# Redesigning a minibinder for a HicB-like antitoxin

The target is a protein from Alphaproteobacteria that contains a HicB-like antitoxin domain, of the kind found in toxin–antitoxin systems.

Target sequence, possibly one domain of the protein: MPDVTYYVALPFLIDEDGSPVAGAAEECQTSAAALRRAEMLAHGAGHIGAVAFSRSGDPLTGEFGDAKLLRTFGRVPPDLSAL

The starting design, a helical minibinder of 94 residues: MKKLSAAQEKRIEKIMKPAMKAMDNFLEKNGLDEEMDKLLQKLQKDYESDVEFYFNFLQSFKLLVKKNPNAKSKKEIEKKMDKYEKEMKKVINS

Modelled complex:
Amino acid sequence: MPDVTYYVALPFLIDEDGSPVAGAAEECQTSAAALRRAEMLAHGAGHIGAVAFSRSGDPLTGEFGDAKLLRTFGRVPPDLSAL
Amino acid sequence: MKKLSAAQEKRIEKIMKPAMKAMDNFLEKNGLDEEMDKLLQKLQKDYESDVEFYFNFLQSFKLLVKKNPNAKSKKEIEKKMDKYEKEMKKVINS
């Protein structure tokens, strides 16, 4: 079974300390869809920004690699390595 | 254009989420993802308010559809986008 790639649009909110915190992630079928959705989410109520990223891995084992950043919109955490 | 209230934003999101899924399917089916991305990059530079962004996003997609007369499912997607546009106008004017 070849690796599968999935694409995510992830919005960010402000927590009570004023720091960005991840909101509800949305899975998309393509990188282009994730980019469009992340841009839209960055404009959503209560959101300050968003990121589009992908991740590839083996669906049979559940072993997935590191997130590959596609693009950021608006305000996102300065360190996105925890994605 | 004016800023949306939190309630209006929620209602717009409920309209735009399925609209964007229909757009995504149409763009992928017709190989138009890159062309739409170029239009959105221009829109990102120009948007001044959330309501202006939502309408310009939809209008950019409708323009792309018009410029591709042989696109698969063109009539279906045009009808869907007209419906979603009318729904958004109702929210904004409420």

The site centers on a target helix bearing Ala32, Ala33, Arg36, Arg37, Glu39, Met40 and Leu41. A loop follows with His43, Gly44, Ala45 and His47, while strands contribute Glu26, Arg71 and Phe73.

All structures and effects on binding here are computed predictions, presumably reasonable but not measured. Each variant is made from, and compared with, the best design so far, called the parent.

## Glu13Phe and Ala22Gly

Do Glu13Phe and Ala22Gly make the binder–target association less stable? Yes, it is predicted to become far less stable. In the parent, binder Glu13 forms a salt bridge with target Arg37, although it also lies near the like charge of target Glu26. Phenylalanine cannot keep that bridge. Binder Ala22 has no lasting contact, but glycine tends to loosen helices, so either substitution could contribute. The variant cannot be placed reliably on the target.

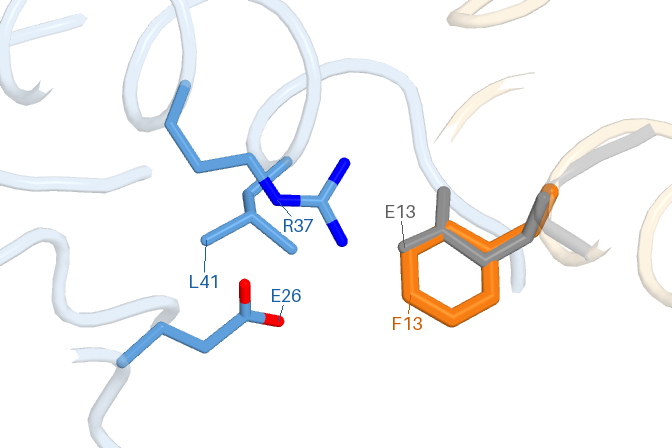
Glu13Phe overlaid on the parent's pose, with the old side chain gray, the new one orange, and target Glu26, Arg37 and Leu41 blue. Each close-up shows one of several predicted models, with close polar atoms joined by dashes; the text follows the consensus of the predictions, so the two can differ.

## Met20Tyr and Asp33Tyr

What's the binding verdict on Met20Tyr with Asp33Tyr? Unfavorable: much weaker predicted binding, with no dependable bound arrangement. Binder Met20 rests against target Arg36, Arg37 and Met40, while binder Asp33 touches target Ala32 and pairs with Arg36. Bulky rings replace both a flexible chain and a negative charge, plausibly spoiling the fit around that arginine.

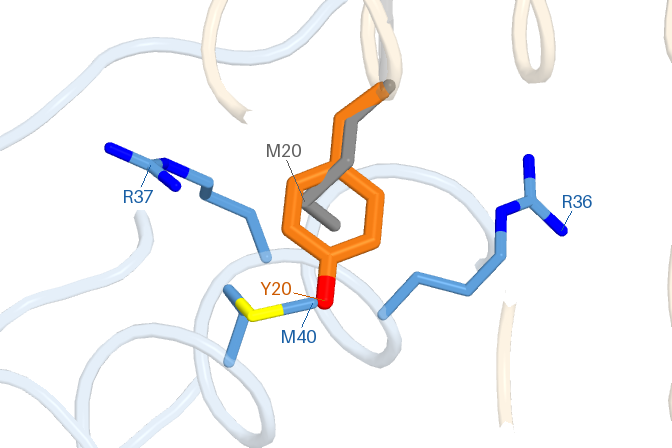
Met20Tyr overlaid on the parent's pose, with target Arg36, Arg37 and Met40.

## Glu13Phe, Gln44Arg and Tyr54His

How would you describe the impact of Glu13Phe, Gln44Arg and Tyr54His on binding? Negligible, according to the prediction. Binder Phe13 gives up the bridge to target Arg37 and settles against target Met40, Leu41, Gly44 and His47. Binder Arg44 pairs with target Glu39, and His54 retains tyrosine's hydrogen bond to the target's His43 backbone. Losses elsewhere, including the salt bridge from binder Asp37 to target Arg71, may cancel these gains. The starting design remains the parent.

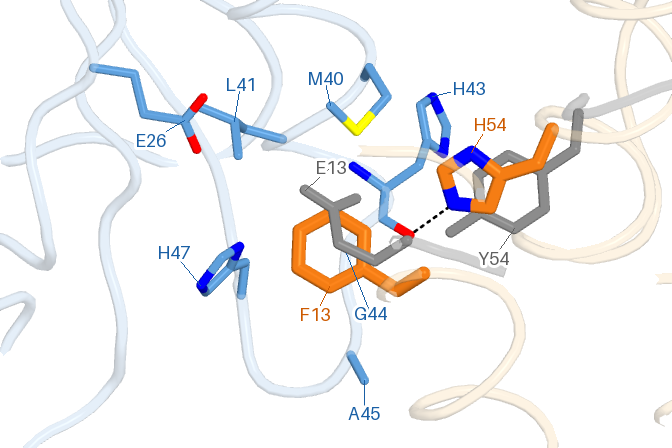
Glu13Phe and Tyr54His, with target residues including Met40, Leu41, His43, Gly44 and His47.

## Glu28Val and Phe57Glu

Do Glu28Val and Phe57Glu destabilize the association? Yes, the modelled association is far less stable, and its geometry is uncertain. Binder Glu28 only grazes target Thr30, whereas Phe57, on the binder's third helix, lies against target Arg36 and Met40. Putting a charge into that largely nonpolar contact is probably costly, though it is not tested alone.

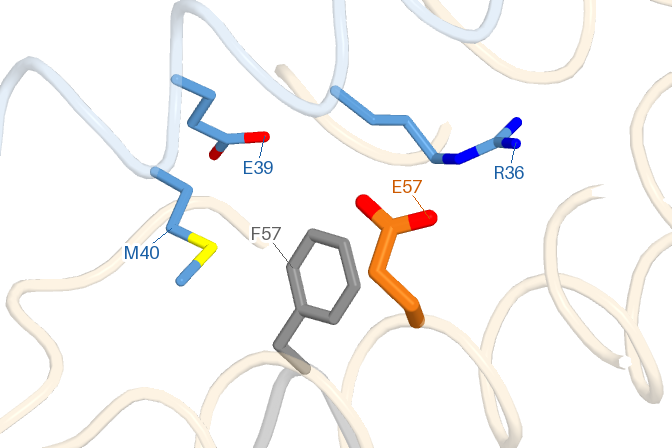
Phe57Glu beside target Arg36, Glu39 and Met40.

## Glu13Arg, Lys17Trp and Asp24Thr

What's the verdict on Glu13Arg, Lys17Trp and Asp24Thr? Unfavorable: binding is computed to be far weaker, and no convincing complex emerges. On the parent's first helix, Glu13 and Asp24 pair with target Arg37 and Arg36 respectively, and Lys17 leans on Arg37. Removing both acids while adding an arginine likely suits this positive patch poorly.

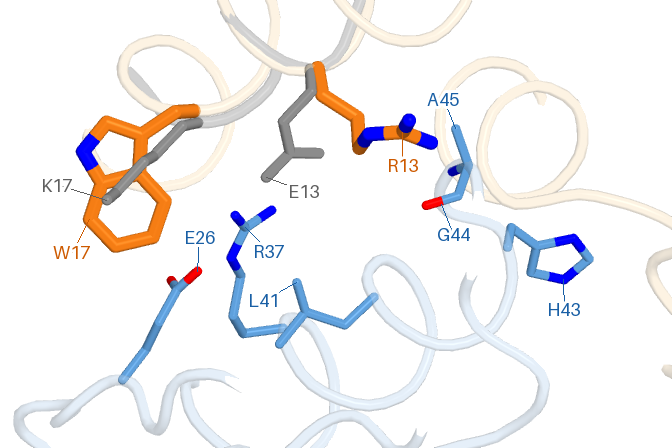
Lys17Trp and Glu13Arg overlaid on the parent's pose, with target residues including Glu26, Arg37 and Leu41.

## Glu28Phe and Gln41Ser

How would you describe the impact of Glu28Phe and Gln41Ser? Strongly negative, the prediction suggests. Binder Glu28 and Gln41 merely brush target Thr30 and Arg71, respectively, and the variant has no trustworthy placement. Such marginal contacts do not explain so large a loss.

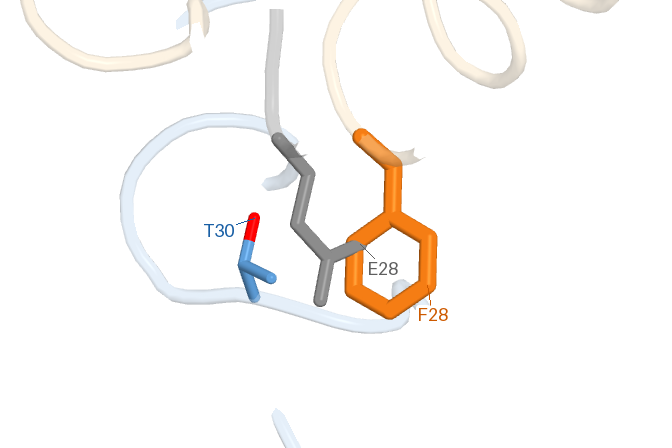
Glu28Phe beside target Thr30.

## Lys17Gln and Phe57Met

Do Lys17Gln and Phe57Met make the association less stable? Yes, much less stable in the prediction, which leaves the binder's position unresolved. The parent's Lys17 contacts target Arg37, and its Phe57 covers target Arg36 and Met40. Methionine is still hydrophobic, so the ring's shape may matter, but the substitution at binder position 17 could also be responsible.

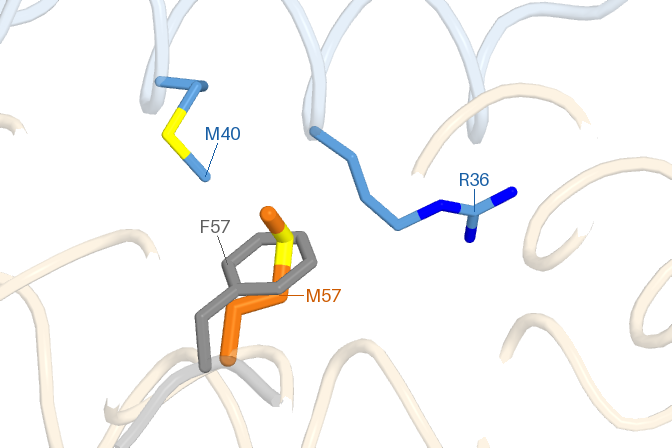
Phe57Met overlaid on the parent's pose, with target Arg36 and Met40.

## Ala6Gly, Glu28Arg and Asp37Asn

What's the binding verdict on Ala6Gly, Glu28Arg and Asp37Asn? Unfavorable: far weaker expected binding, without a reliable pose. Neutral asparagine cannot preserve the salt bridge from binder Asp37 to target Arg71. Binder Arg28 adds positive charge where glutamate skimmed target Thr30, and Gly6, at a position with no regular contact, may soften the first helix. These possible costs cannot be separated.

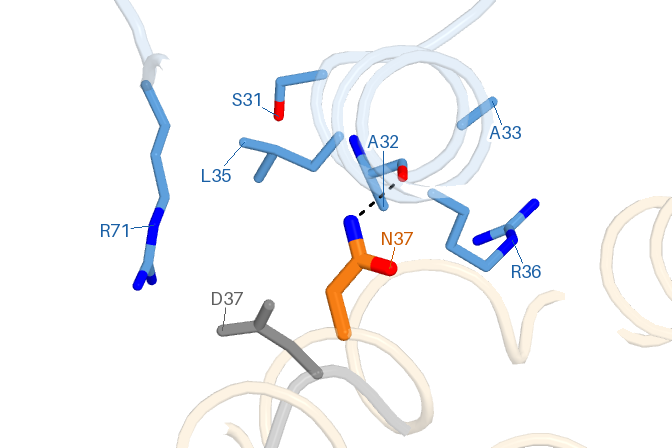
Asp37Asn with target residues including Ala32, Leu35, Arg36 and Arg71.

## Glu9Trp and Glu13Asp

What impact do Glu9Trp and Glu13Asp have on binding? A positive one, as modelled. Binder Glu9 touches target Ala45, and the broader Trp9 extends over Gly44 too, where the absence of a side chain leaves room for a flat ring. The shorter binder Asp13 loses the bridge to target Arg37 but also escapes the like charge of Glu26. Elsewhere, binder Tyr47 gains contact with target Ala42, Phe73 and Gly74. Either substitution may help, and both pass into the new parent.

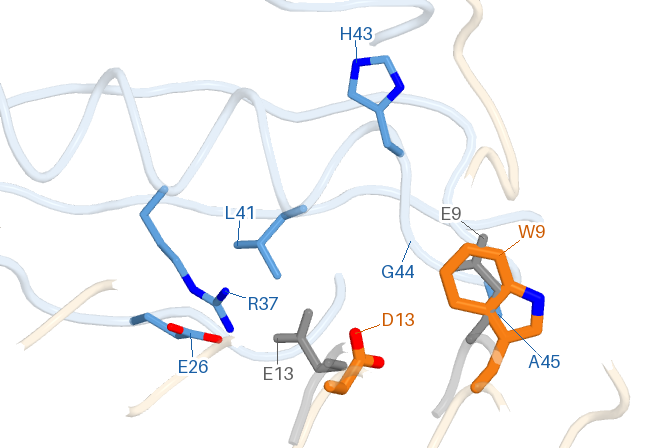
Glu9Trp and Glu13Asp, with target residues including Glu26, Arg37, Gly44 and Ala45.

## Lys14Glu and Tyr47His

Do Lys14Glu and Tyr47His make the association less stable? No, it is predicted to become more stable. Binder position 14 has no persistent contact before or after. In a binder loop, Tyr47 lies against target Ala42, His43, Phe73 and Gly74, and histidine lets go of them. Binder Asp50 now meets target His43, while Trp9 slips off target Gly44. The contacts do not readily explain the gain, but both substitutions are carried forward.

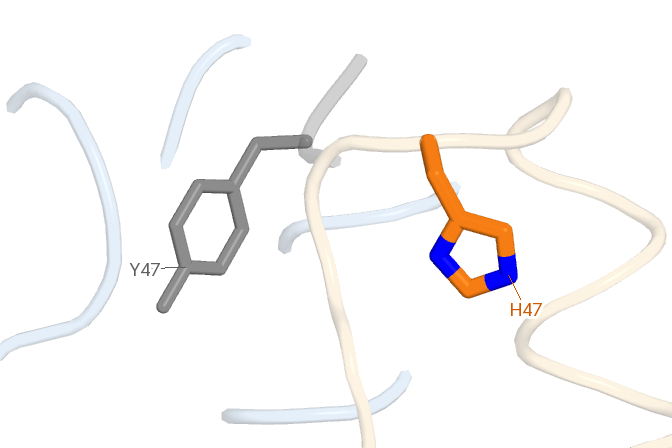
Tyr47His, with the old binder laid onto the new pose and no target residue near enough to draw.

## Asp13Phe, Tyr54His and Lys67Glu

What's the verdict on Asp13Phe, Tyr54His and Lys67Glu? Unfavorable: much weaker computed binding, with no credible docking. In the parent, Asp13 hardly reaches target Arg37, Tyr54 sits against target Met40 and His43, and Lys67 has no steady partner on the target. Binder Phe13 and His54 are tolerated earlier alongside Arg44, so the trouble may lie in the charge reversal at 67 or in the different surrounding sequence.

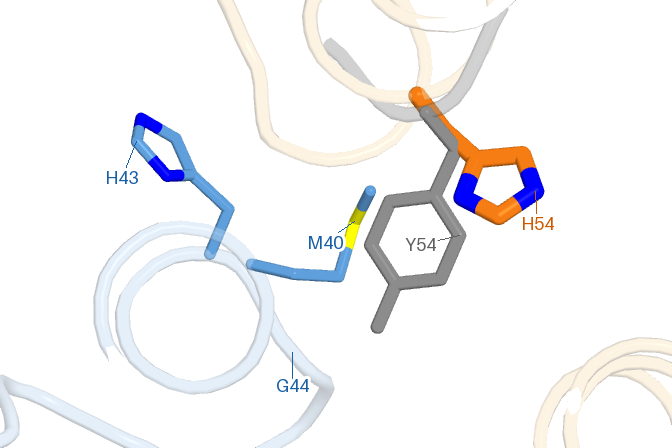
Tyr54His overlaid on the parent's pose, with target Met40, His43 and Gly44.

## Glu28Asn, Leu40Arg and Phe53Trp

How would you describe the impact of Glu28Asn, Leu40Arg and Phe53Trp? Very negative, by prediction. Binder Asn28 still just skims target Thr30. Binder Arg40 trades leucine's contact with target Arg36 for a salt bridge to Glu39, which loses its bridge to binder Lys45. Binder Trp53 keeps phenylalanine's contacts with target Glu39, Met40 and His43, adding a hydrogen bond to His43. The new polar links may not repay the lost leucine packing or the burden of a larger ring.

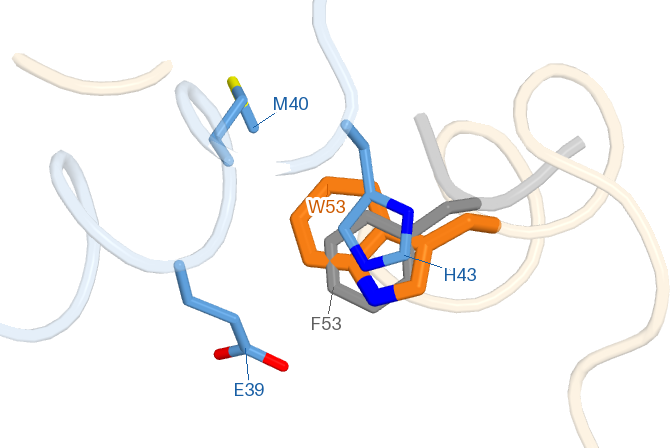
Phe53Trp beside target Glu39, Met40 and His43.

## Asp13Phe and Lys80Glu

Is the association less stable with Asp13Phe and Lys80Glu? Yes, its computed stability falls. Binder Phe13 exchanges a faint contact with target Arg37 for packing against target Gly44 and His47, and binder Tyr54 gains a hydrogen bond to the target's Met40 backbone. Position 80, on the binder's fourth helix, stays out of the interface. The contacts give no clear reason for the decline, which might come from the charge reversal.

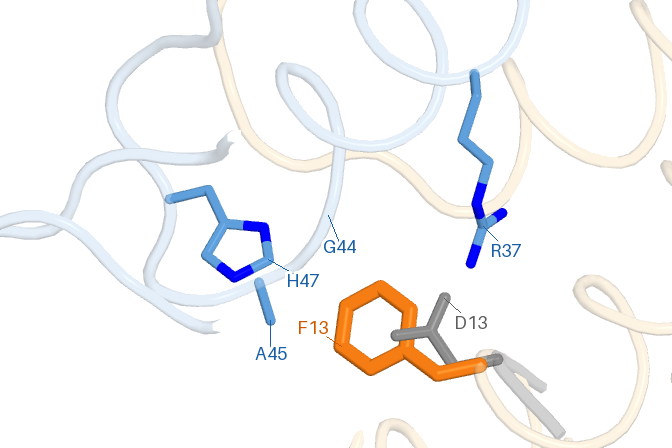
Asp13Phe with target Arg37, Gly44, Ala45 and His47.

## Trp9Lys, Phe53Met and Asn56His

What's the binding verdict on Trp9Lys, Phe53Met and Asn56His? Unfavorable: far weaker predicted binding. Binder Lys9 still touches target Ala45, Met53 keeps target Met40 and His43 but loses Glu39, and position 56 remains unengaged. Binder Asp13 and Asp33 gain hydrogen bonds, yet Leu27 leaves target Arg36 and Tyr54 leaves target His43. Replacing rigid aromatics with flexible chains may loosen the central packing.

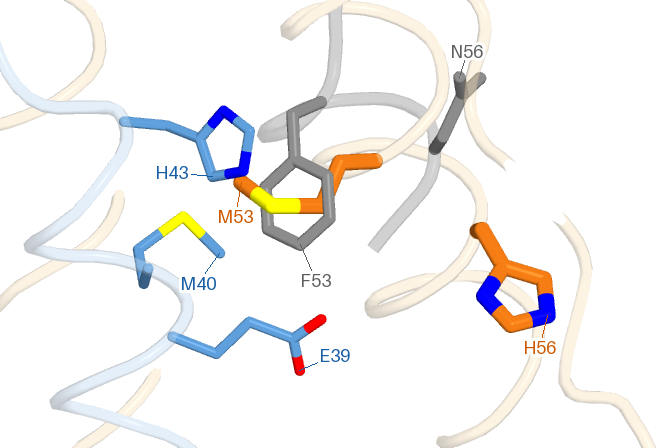
Phe53Met and Asn56His, with target Glu39, Met40 and His43.

## Gln59Met and Ile77Thr

What impact do Gln59Met and Ile77Thr have on binding? A sharply negative one is predicted, with no well-defined complex. Neither binder residue has a sustained target contact in the parent, so the interface offers no explanation. Polar threonine in place of isoleucine might disturb the binder's own fold.

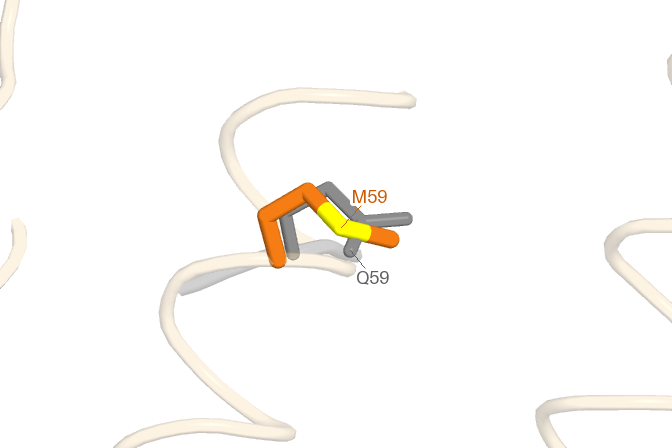
Gln59Met overlaid on the parent's pose, with no target residue close enough to show.

## Asp13Phe, Gln44Arg and Tyr54His

Do Asp13Phe, Gln44Arg and Tyr54His make the association less stable? No, the modelled association becomes more stable, and all three are kept. Where binder Asp13 only grazes target Arg37, Phe13 nestles against target Leu41, Gly44, Ala45 and His47. Binder Arg44 replaces a glutamine that is by now unengaged and takes over from Lys45 in pairing with target Glu39, despite the nearby like charge of target Arg71. Binder His54 keeps tyrosine's packing against target Met40 and His43 and hydrogen-bonds to their backbones. Binder Trp9 and Asp50 also gain contact with target Gly44.

The same three residues make no real difference in the starting design, so their joint value appears to depend on the substitutions adopted in between.

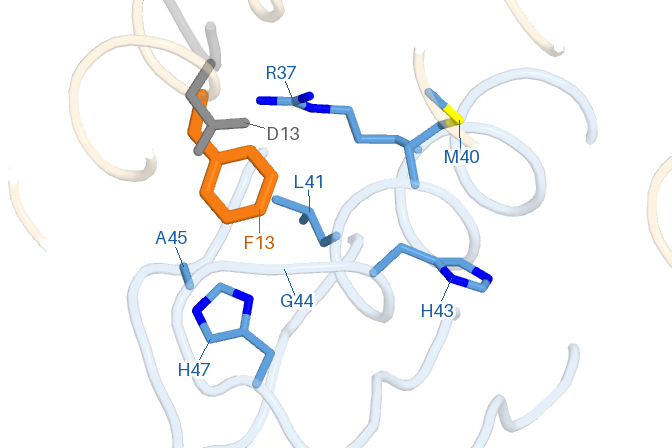
Asp13Phe with target residues including Leu41, Gly44, Ala45 and His47.

## What this target wants from a binder

The last variant is the best overall and is predicted to bind far better than the start. It carries Glu9Trp, Glu13Phe, Lys14Glu, Gln44Arg, Tyr47His and Tyr54His.

Final sequence: MKKLSAAQWKRIFEIMKPAMKAMDNFLEKNGLDEEMDKLLQKLRKDHESDVEFHFNFLQSFKLLVKKNPNAKSKKEIEKKMDKYEKEMKKVINS

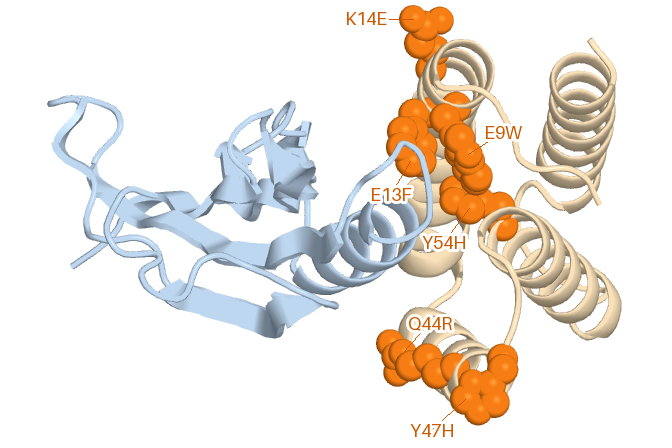
The whole final complex, with the target pale blue, the binder pale orange, and side chains that differ from the start as orange spheres.

The predictions favor hydrophobic cover over target Met40 and the long side chain of Arg36, supplied by binder Met16, Met20, Leu27, Leu40, Phe53 and Phe57. Complementary charges flank it: binder Asp24 and Asp33 for target Arg36, and binder Arg44 for target Glu39. At the target's His43–His47 loop, they favor aromatic rings at binder positions 9 and 13, with histidine at 54 and aspartate at 50 bonding to the backbone. Binder Phe13, Arg44 and His54 are supported only as a set, in a background carrying Trp9, Glu14 and His47.

The predictions disfavor variants that remove the acids facing target Arg36 or replace binder Met20, Leu40, Phe53 or Phe57, although each such substitution comes with others. They also suggest caution with glycine in helices, and with assuming that a position outside the interface is free to change.